A binder for this site on ribonuclease T1 from Hypocreales had to cover an extended, largely hydrophobic surface, built from helices rich in leucine, alanine and phenylalanine and bordered by loops and basic side chains. The chemical problem was to bury that surface closely without crowding it or depriving polar groups of water.

Target sequence: MRFAALFTLASAFLSGFVNALPAESEGQLQSLSAELTELAAGLRLKVGRRPQKSSSCPRTDNGPGRVYPQHTYTDNQITKAFMGGAQLAAAGKQIGDSESSSALQLDSLVTPGNSDRYPHVFGNKEKVKFPCGKNTMEFPIQIDNNVYGGGSVANVPDRVVFEYKKTKREFIVEYCGVMRHGPRDFILCPQ

Starting binder sequence: QNEEDEEDDKIYKALKEINKEADKYYKRYMKALKKTKSKKDKKRYIKILKRLSKIMNLSSFLLQ

A model of the two together, with the target as the first chain:
Amino acid sequence: MRFAALFTLASAFLSGFVNALPAESEGQLQSLSAELTELAAGLRLKVGRRPQKSSSCPRTDNGPGRVYPQHTYTDNQITKAFMGGAQLAAAGKQIGDSESSSALQLDSLVTPGNSDRYPHVFGNKEKVKFPCGKNTMEFPIQIDNNVYGGGSVANVPDRVVFEYKKTKREFIVEYCGVMRHGPRDFILCPQ
Amino acid sequence: QNEEDEEDDKIYKALKEINKEADKYYKRYMKALKKTKSKKDKKRYIKILKRLSKIMNLSSFLLQ
């Protein structure tokens, strides 16, 4: 029953976009998007390893206006950010700065991995040493007690990193650690 | 397998087709956006592209 609407919408969509009427075309795309959103929301979040220790991000000097003081995140602060990112990831959702560059506005519409929206896949090109496999995501962590809710990350240099696995019905996450934007590369925030 | 596995296979097949068609239409509307000089059409194409992108993002996520 729950998937009958998906098959009906997919069938109409696959029949081709032959109708030139803008309102009908937009309505079909909105309905299909809503059904896909509901399907993603049906995944169960399973949490494995959780934050258990504080992590201390060192003072960094990333240039003018980007000097970030030392900060020690408590396990509770890390857990809030980790769970915030994990819940969004499990639903296939991202949040970010709504004021993305207009020249790159359509780039922010691209699949998971877009650096302007979070959580997204973390490629770990710098090879930061986390006790995790290769399939990781990053999500901002803020020095206050508020979970990142979108907006600019210009003054939010820190990220929680978690490993993820997706099955047909579950989204499984494992906490990895905290990292900070250094002047060139991400640096590990030691426990 | 059971009925749940057969339904899952049908869903994944539909997701693959949706993702493929959405990518095709995205490319068409991106071309149209680049060529048009109408402000009204630009706004409409951007809205359609945003919806297609969301469909591709969600279908790709579900296919992982």
């Amino acid at each position: 029953m729950r998937f009958a609407a998906l098959f009906t919408l997919a069938s109409a969509f696959l029949s081709g976009f032959v109708n030139a009427l803008p309102a009908e075309s937009e309505g079909q795309l909105q309905s299909l998007s809503a059904e896909l959103t509901e399907l993603a929301a049906g995944l169960r979040l399973k949490v494995g390893r959780r934050p258990q220790k504080s992590s201390s991000c060192p003072r960094t000097d990333n240039g003018p206006g980007r000097v970030y003081p030392q900060h020690t995140y408590t396990d509770n602060q890390i857990t809030k950010a980790f769970m915030g990112g994990a819940q969004l990831a499990a639903a296939g959702k991202q949040i970010g700065d709504s004021e993305s560059s207009s020249a790159l506005q359509l780039d922010s519409l691209v699949t998971p991995g877009n650096s302007d929206r979070y959580p997204h896949v973390f490629g770990n090109k710098e090879k930061v040493k986390f006790p995790c496999g290769k399939n990781t995501m990053e999500f901002p962590i803020q020095i206050d007690n508020n979970v990142y809710g979108g907006g600019s990350v210009a003054n939010v240099p820190d990220r929680v990193v978690f490993e993820y696995k997706k099955t047909k019905r579950e989204f499984i996450v494992e906490y990895c650690g905290v990292m900070r934007h250094g002047p060139r590369d991400f640096i590990l925030c030691p426990q | 397998q059971n009925e749940e596995d057969e339904e899952d296979d049908k869903i994944y097949k539909a997701l693959k087709e949706i993702n493929k068609e959405a990518d095709k239409y995205y490319k068409r509307y991106m071309k149209a956006l680049k060529k048009t000089k109408s402000k009204k059409d630009k706004k409409r194409y951007i809205k359609i592209l945003k919806r297609l992108s969301k469909i591709m993002n969600l279908s790709s996520f579900l296919l992982q």

Nothing was measured in the laboratory: the structures were computed, and each effect was judged from the predicted interface.

The binder had 64 residues and two helices. Helix 1 lay along target Phe3, Phe7, Phe13 and Leu14, while helix 2 followed the target from Glu26 to Ala40. Each candidate was compared with the parent sequence, meaning the best design up to that point, and its substitutions were carried forward only if it improved on that parent.

## Candidate 1: Ile11 and Leu58

The first candidate had valine in place of Ile11 and phenylalanine in place of Leu58. In helix 1, Ile11 had rested on target Phe3 and Phe7; in helix 2, Leu58 had met target Leu36 and Thr37. The prediction for the pair: probably a much worse binder.

Both new residues kept those partners, and Phe58 also reached target Ala40 and Gly92. The contacts did not explain the decline, although the ring may have fitted awkwardly or the valine buried too little surface.

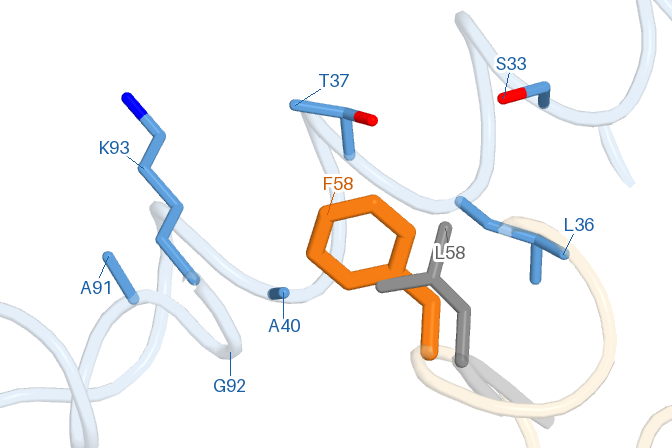
Phenylalanine (orange, new) in place of binder Leu58 (gray, old), with target Leu36, Thr37, Ala40 and Gly92 (blue). In every panel, a dashed line is a polar contact in that particular model; only those that persist from model to model count as bonds in the text.

## Candidate 2: Ile18

Aspartate was put in place of Ile18, a helix 1 residue lying against target Ala10, Phe13 and Leu32. The variant showed essentially unchanged predicted binding.

Asp18 only grazed target Leu6 and Leu32. The binder shifted, losing some contacts but bringing its Tyr26 onto target Leu106 and its Phe61 onto target Leu109. This rearrangement may have offset the usual cost of placing a charge near hydrocarbon.

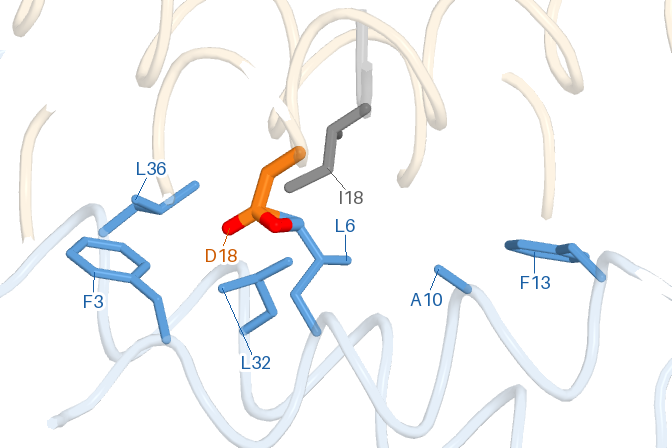
Aspartate in place of binder Ile18, with target Leu6, Ala10, Phe13 and Leu32.

## Candidate 3: Ser59 and Phe61

Helix 2 received phenylalanine in place of Ser59 and alanine in place of Phe61. The serine had brushed target Leu36, whereas Phe61 had filled a pocket formed by target Ala40, Leu43, Ala89 through Gly92, Lys166 and Phe171. The combination appeared highly detrimental to modelled binding.

The binder could no longer be placed reliably on the target. Emptying the pocket was one plausible cause and added bulk at position 59 was another.

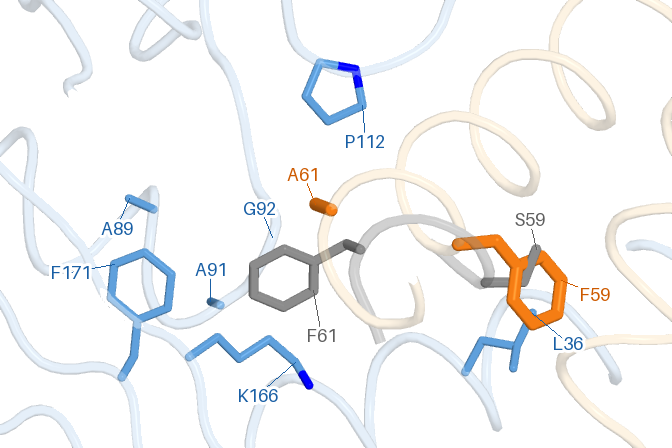
Phenylalanine in place of binder Ser59 and alanine in place of Phe61, overlaid on the parent pose with target Leu36, Lys166 and Phe171.

## Candidate 4: Arg51

This candidate carried lysine in place of Arg51, which had leaned from helix 2 against target Leu29 and Gln30 and hydrogen-bonded to the latter. The variant was predicted to bind about equally well.

Lys51 retained only the contact with target Leu29, and a distant salt bridge between binder Glu4 and target Arg169 also disappeared. Neither polar link seemed to contribute much, perhaps because water competes well for such groups.

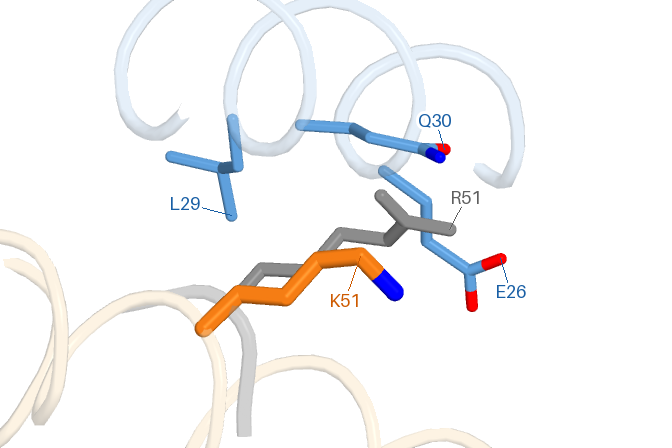
Lysine in place of binder Arg51, with target Glu26, Leu29 and Gln30.

## Candidate 5: Tyr12 and Leu15

Helix 1 took isoleucine in place of Tyr12 and phenylalanine in place of Leu15. Tyr12 had lain against target Lys168, and Leu15 had made marginal contact with target Leu36. The computed verdict: probably a far weaker binder.

No dependable bound arrangement emerged. Isoleucine may have been a poor replacement for a flat ring beside the lysine, or phenylalanine may have crowded the neighbouring helices; the two effects could not be separated.

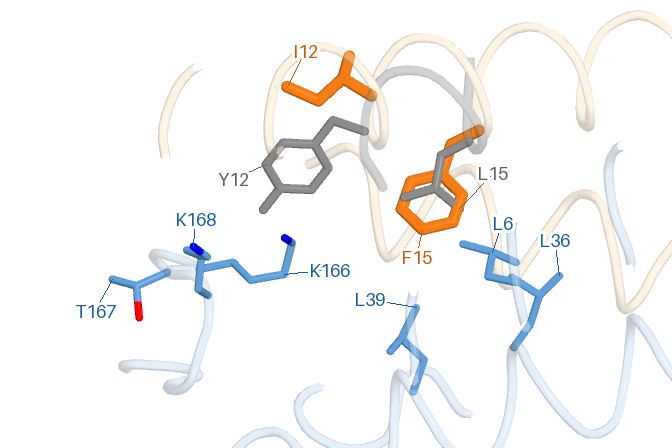
Isoleucine in place of binder Tyr12 and phenylalanine in place of Leu15, with target Leu6, Leu36, Leu39 and Lys168.

## Candidate 6: Ile48

Lysine was introduced in place of Ile48, a helix 2 residue touching target Glu26. The Lys48 variant showed about the same computed binding as its parent.

The lysine kept that contact, formed a salt bridge with the glutamate, and hydrogen-bonded to target Ser25 and the backbone of target Pro22. These bonds may merely have repaid the cost of dehydrating and immobilising a flexible, charged side chain.

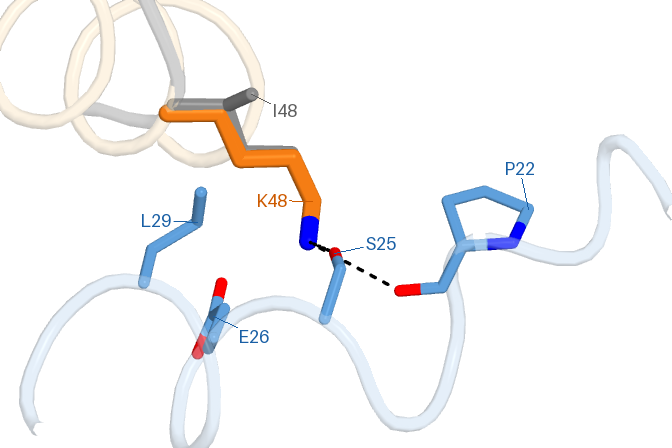
Lysine in place of binder Ile48, with target Pro22, Ser25 and Glu26.

## Candidate 7: Tyr29

Here lysine stood in place of Tyr29, a helix 1 residue with no persistent partner on the target. The substitution appeared beneficial to predicted binding, and this candidate became the parent sequence.

Lys29 had no lasting contact either. Elsewhere, binder Ile46, Lys47 and Ile48 gained contacts with target Leu104, Glu26 and Pro22, respectively, while binder Phe61 lost target Ala90 and Ala91. The benefit was presumably indirect, perhaps through a change in how the helices settled.

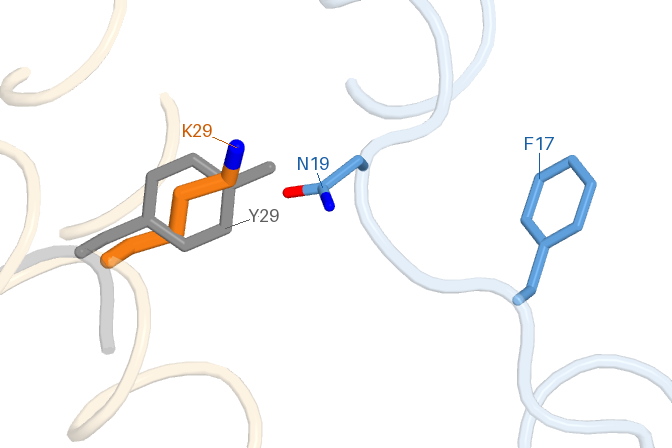
Lysine in place of binder Tyr29, with target Phe17 and Asn19.

## Candidate 8: Leu62

The new parent received phenylalanine in place of Leu62. Near the end of helix 2, this leucine had nestled against target Leu39 and Ala40 and made a backbone hydrogen bond to target Lys166. The variant was expected to bind much more weakly.

Phe62 preserved these interactions and added target Leu43, but binder Ile46 and Asn57 lost their links to target loop residues Leu104, Asp107 and Leu109. Accommodating the larger ring probably disturbed the fit farther along the helix.

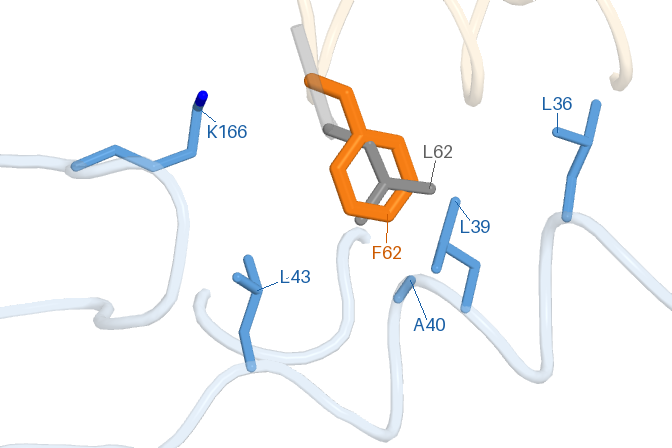
Phenylalanine in place of binder Leu62, with target Leu39, Ala40, Leu43 and Lys166.

## Candidate 9: Ser59

Tryptophan was tried in place of Ser59, the small helix 2 residue that just reached target Leu36. The modelled result: probably a far poorer binder.

The complex had no trustworthy predicted geometry. Together with candidate 3, this suggested that position 59 lacked room for an aromatic ring, however little the serine itself touched.

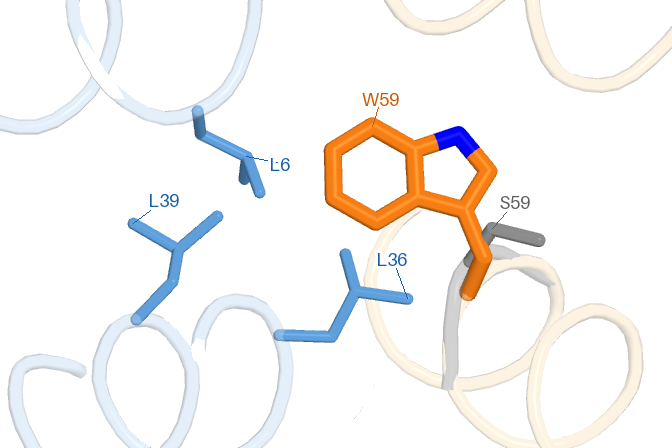
Tryptophan in place of binder Ser59, with target Leu6, Leu36 and Leu39.

## Candidate 10: Tyr25 and Leu33

Helix 1 carried aspartate in place of Tyr25 and lysine in place of Leu33. In the parent sequence, Tyr25 hydrogen-bonded to target Ser25 and Leu33 skimmed target Leu104. The variant showed much poorer predicted binding.

Its position on the target was uncertain. Both substitutions put a charge where a largely nonpolar side chain had been, and either could have disrupted the interface.

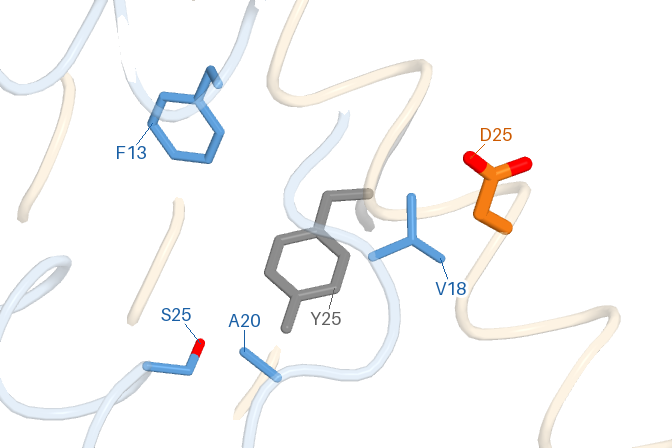
Aspartate in place of binder Tyr25, overlaid on the parent pose with target Phe13, Val18, Ala20 and Ser25.

## Candidate 11: Glu4 and Phe61

This candidate combined alanine in place of Glu4 with tyrosine in place of Phe61. Glu4, early in helix 1, had lightly touched target Arg169; Phe61 had sat among target Ala40, Leu43, Gly92, Leu109, Lys166 and Phe171. The pair appeared strongly detrimental to computed binding.

Ala4 remained peripheral. Tyr61 hydrogen-bonded to the backbone of target Ala89 and Ala90 but lost target Leu109, and the helix 2 contacts gained in candidate 7 vanished, though helix 1 made new ones. The hydroxyl may have reseated the binder unfavourably, but removing a negative charge near the arginine could also have mattered.

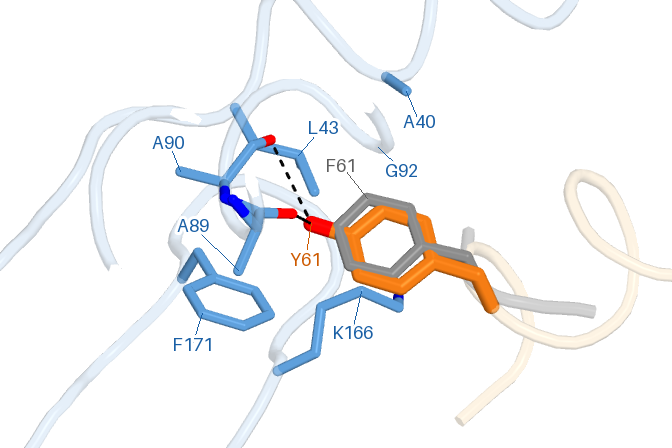
Tyrosine in place of binder Phe61, with target Ala40, Leu43, Ala89, Ala90 and Phe171.

## Candidate 12: Ser53 and Ser60

Helix 2 took threonine in place of Ser53 and aspartate in place of Ser60. Ser53 had rested against target Leu106, and Ser60 had grazed target Val110. The variant was predicted to bind less well.

Thr53 made only faint contact with target Leu109, Asp60 had no regular partner, and binder Ile46 and Asn57 lost contacts with the same loop. A branched side chain or a new charge may have hindered the loop's approach.

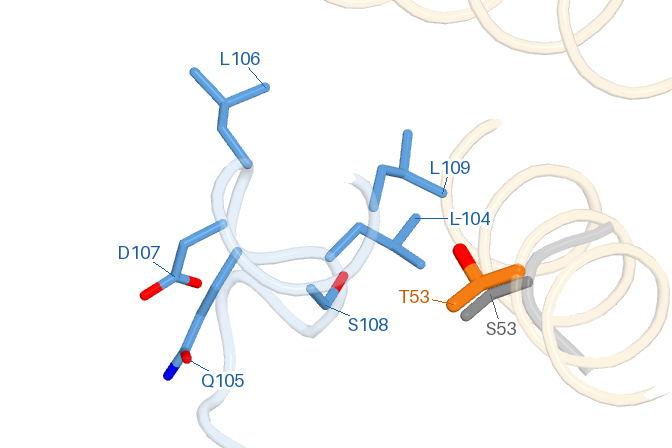
Threonine in place of binder Ser53, with target Leu104 through Leu109.

## Candidate 13: Asp9 and Tyr25

Helix 1 received tyrosine in place of Asp9 and phenylalanine in place of Tyr25. Asp9 had formed a salt bridge with target Lys168, and Tyr25 a hydrogen bond with target Ser25. The prediction: probably a worse binder.

Tyr9 found no stable contact, while Phe25 lay against target Val18 and Asn19. The binder gained contacts with target Leu106 but lost others along that loop. Losing either polar interaction could have accounted for the decline.

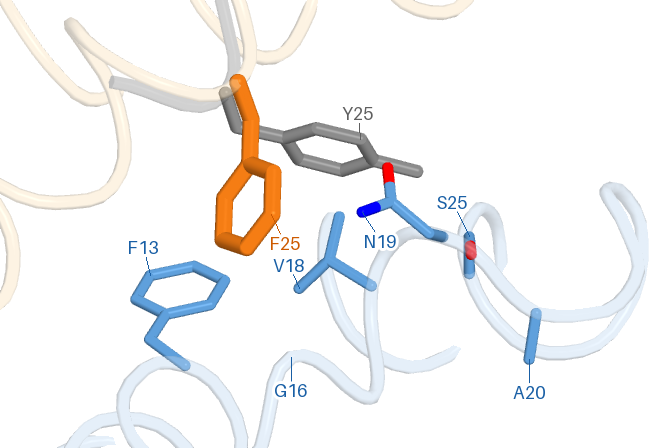
Phenylalanine in place of binder Tyr25, with target Phe13, Val18, Asn19 and Ser25.

## Candidate 14: Leu62

Alanine was put in place of Leu62, whose side chain had covered target Leu39 and Ala40. The Ala62 variant showed far weaker modelled binding.

No bound position could be assigned with confidence. A methyl group was probably too small to cover this patch. Since phenylalanine had also fared badly, the position seemed to require leucine's particular size and shape.

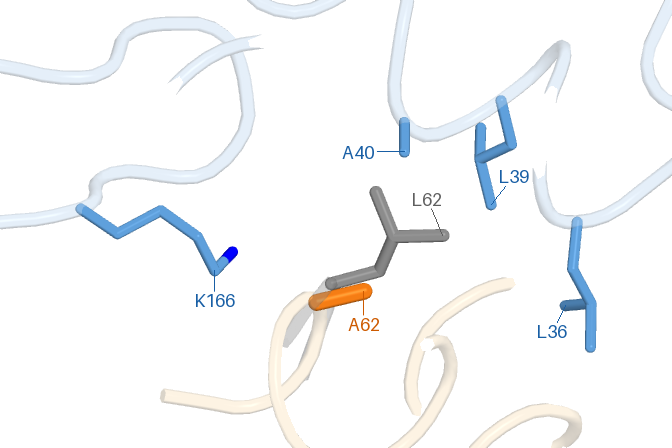
Alanine in place of binder Leu62, with target Leu36, Leu39, Ala40 and Lys166.

## Candidate 15: Lys50 and Gln64

This candidate had glutamate in place of Lys50 and methionine in place of Gln64. Lys50, in helix 2, had scarcely reached target Ala103, and the terminal Gln64 had touched target Val110. The pair appeared beneficial to predicted binding and was carried into the parent sequence.

Glu50 settled against target Ala103, while Met64 kept target Val110 and extended to strand residues Tyr164 and Lys166. Binder Phe61 regained target Ala90 and Ala91, although a few contacts elsewhere were lost. Flexible, nonpolar methionine plausibly enlarged the buried surface beside the pocket, but neither substitution was examined alone.

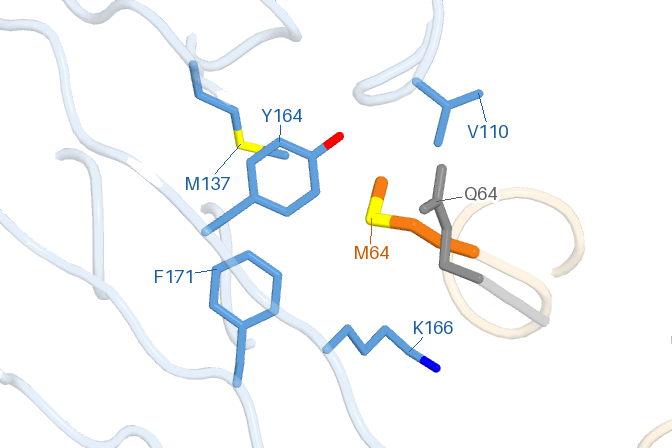
Methionine in place of binder Gln64, with target Val110, Met137, Tyr164 and Lys166.

## Candidate 16: Arg44 and Leu58

Helix 2 carried methionine in place of Arg44 and glutamate in place of Leu58. Arg44 had brushed target Pro22 and Glu26, and Leu58 had lain on target Leu36 and Thr37. The variant was expected to bind more weakly than its parent.

Met44 rested on target Pro22. Glu58 still touched target Leu36 and hydrogen-bonded to target Ser33 and Thr37. Those bonds may not have repaid the partial burial of a carboxylate, although the loss of the arginine could have contributed.

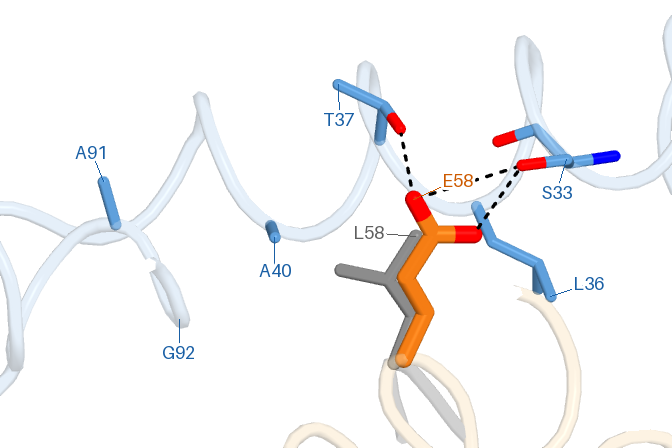
Glutamate in place of binder Leu58, with target Ser33, Leu36 and Thr37.

## The resulting design

The best design was candidate 15, with lysine in place of Tyr29, glutamate in place of Lys50 and methionine in place of Gln64. Its interface was modelled with confidence, and its predicted binding was far better than that of the starting binder.

Final binder sequence: QNEEDEEDDKIYKALKEINKEADKYYKRKMKALKKTKSKKDKKRYIKILERLSKIMNLSSFLLM

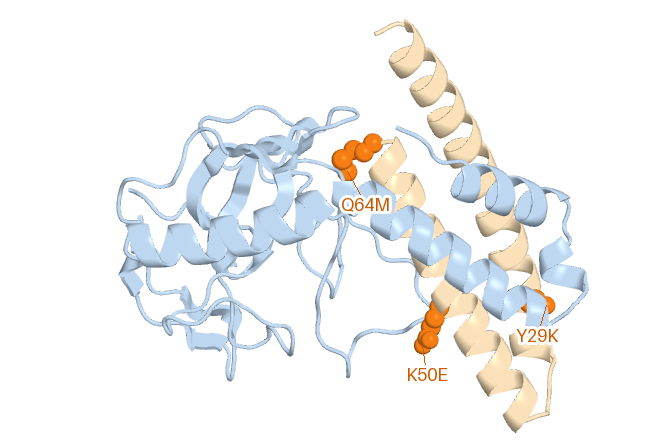
The whole final complex, with the target pale blue, the binder pale orange and the side chains that differ from the start as orange spheres.

The predictions favoured a continuous nonpolar face. Binder Ile11, Ala14, Ile18, Ala22 and Tyr25 covered the target from Phe3 to Phe13, and binder Leu52, Ile55, Leu58 and Leu62 followed the target helix from Leu29 to Ala40. Binder Phe61 filled the pocket beside target Phe171, and binder Tyr26, Met30, Leu33 and Met56 held target Leu104 and Leu106. At the basic edge, binder Asp8 paired with target Arg169, and binder Tyr12 lay on target Lys168.

Single substitutions gave the clearest predicted preferences in the binder: leucine at 62, a small residue such as serine at 59, and lysine over tyrosine at 29. Paired substitutions pointed less certainly to phenylalanine at 61, leucine at 58, tyrosine at 25, and glutamate at 50 together with methionine at 64. Positions 18, 48 and 51 each tolerated the one charged replacement tried. Overall, the predictions favoured side chains matched to the available space, and they argued against aromatic bulk at 59 or 62, against trimming 62 (and probably 61) to alanine, and, more tentatively, against adding polar groups at 58 or 61 even when these formed new hydrogen bonds.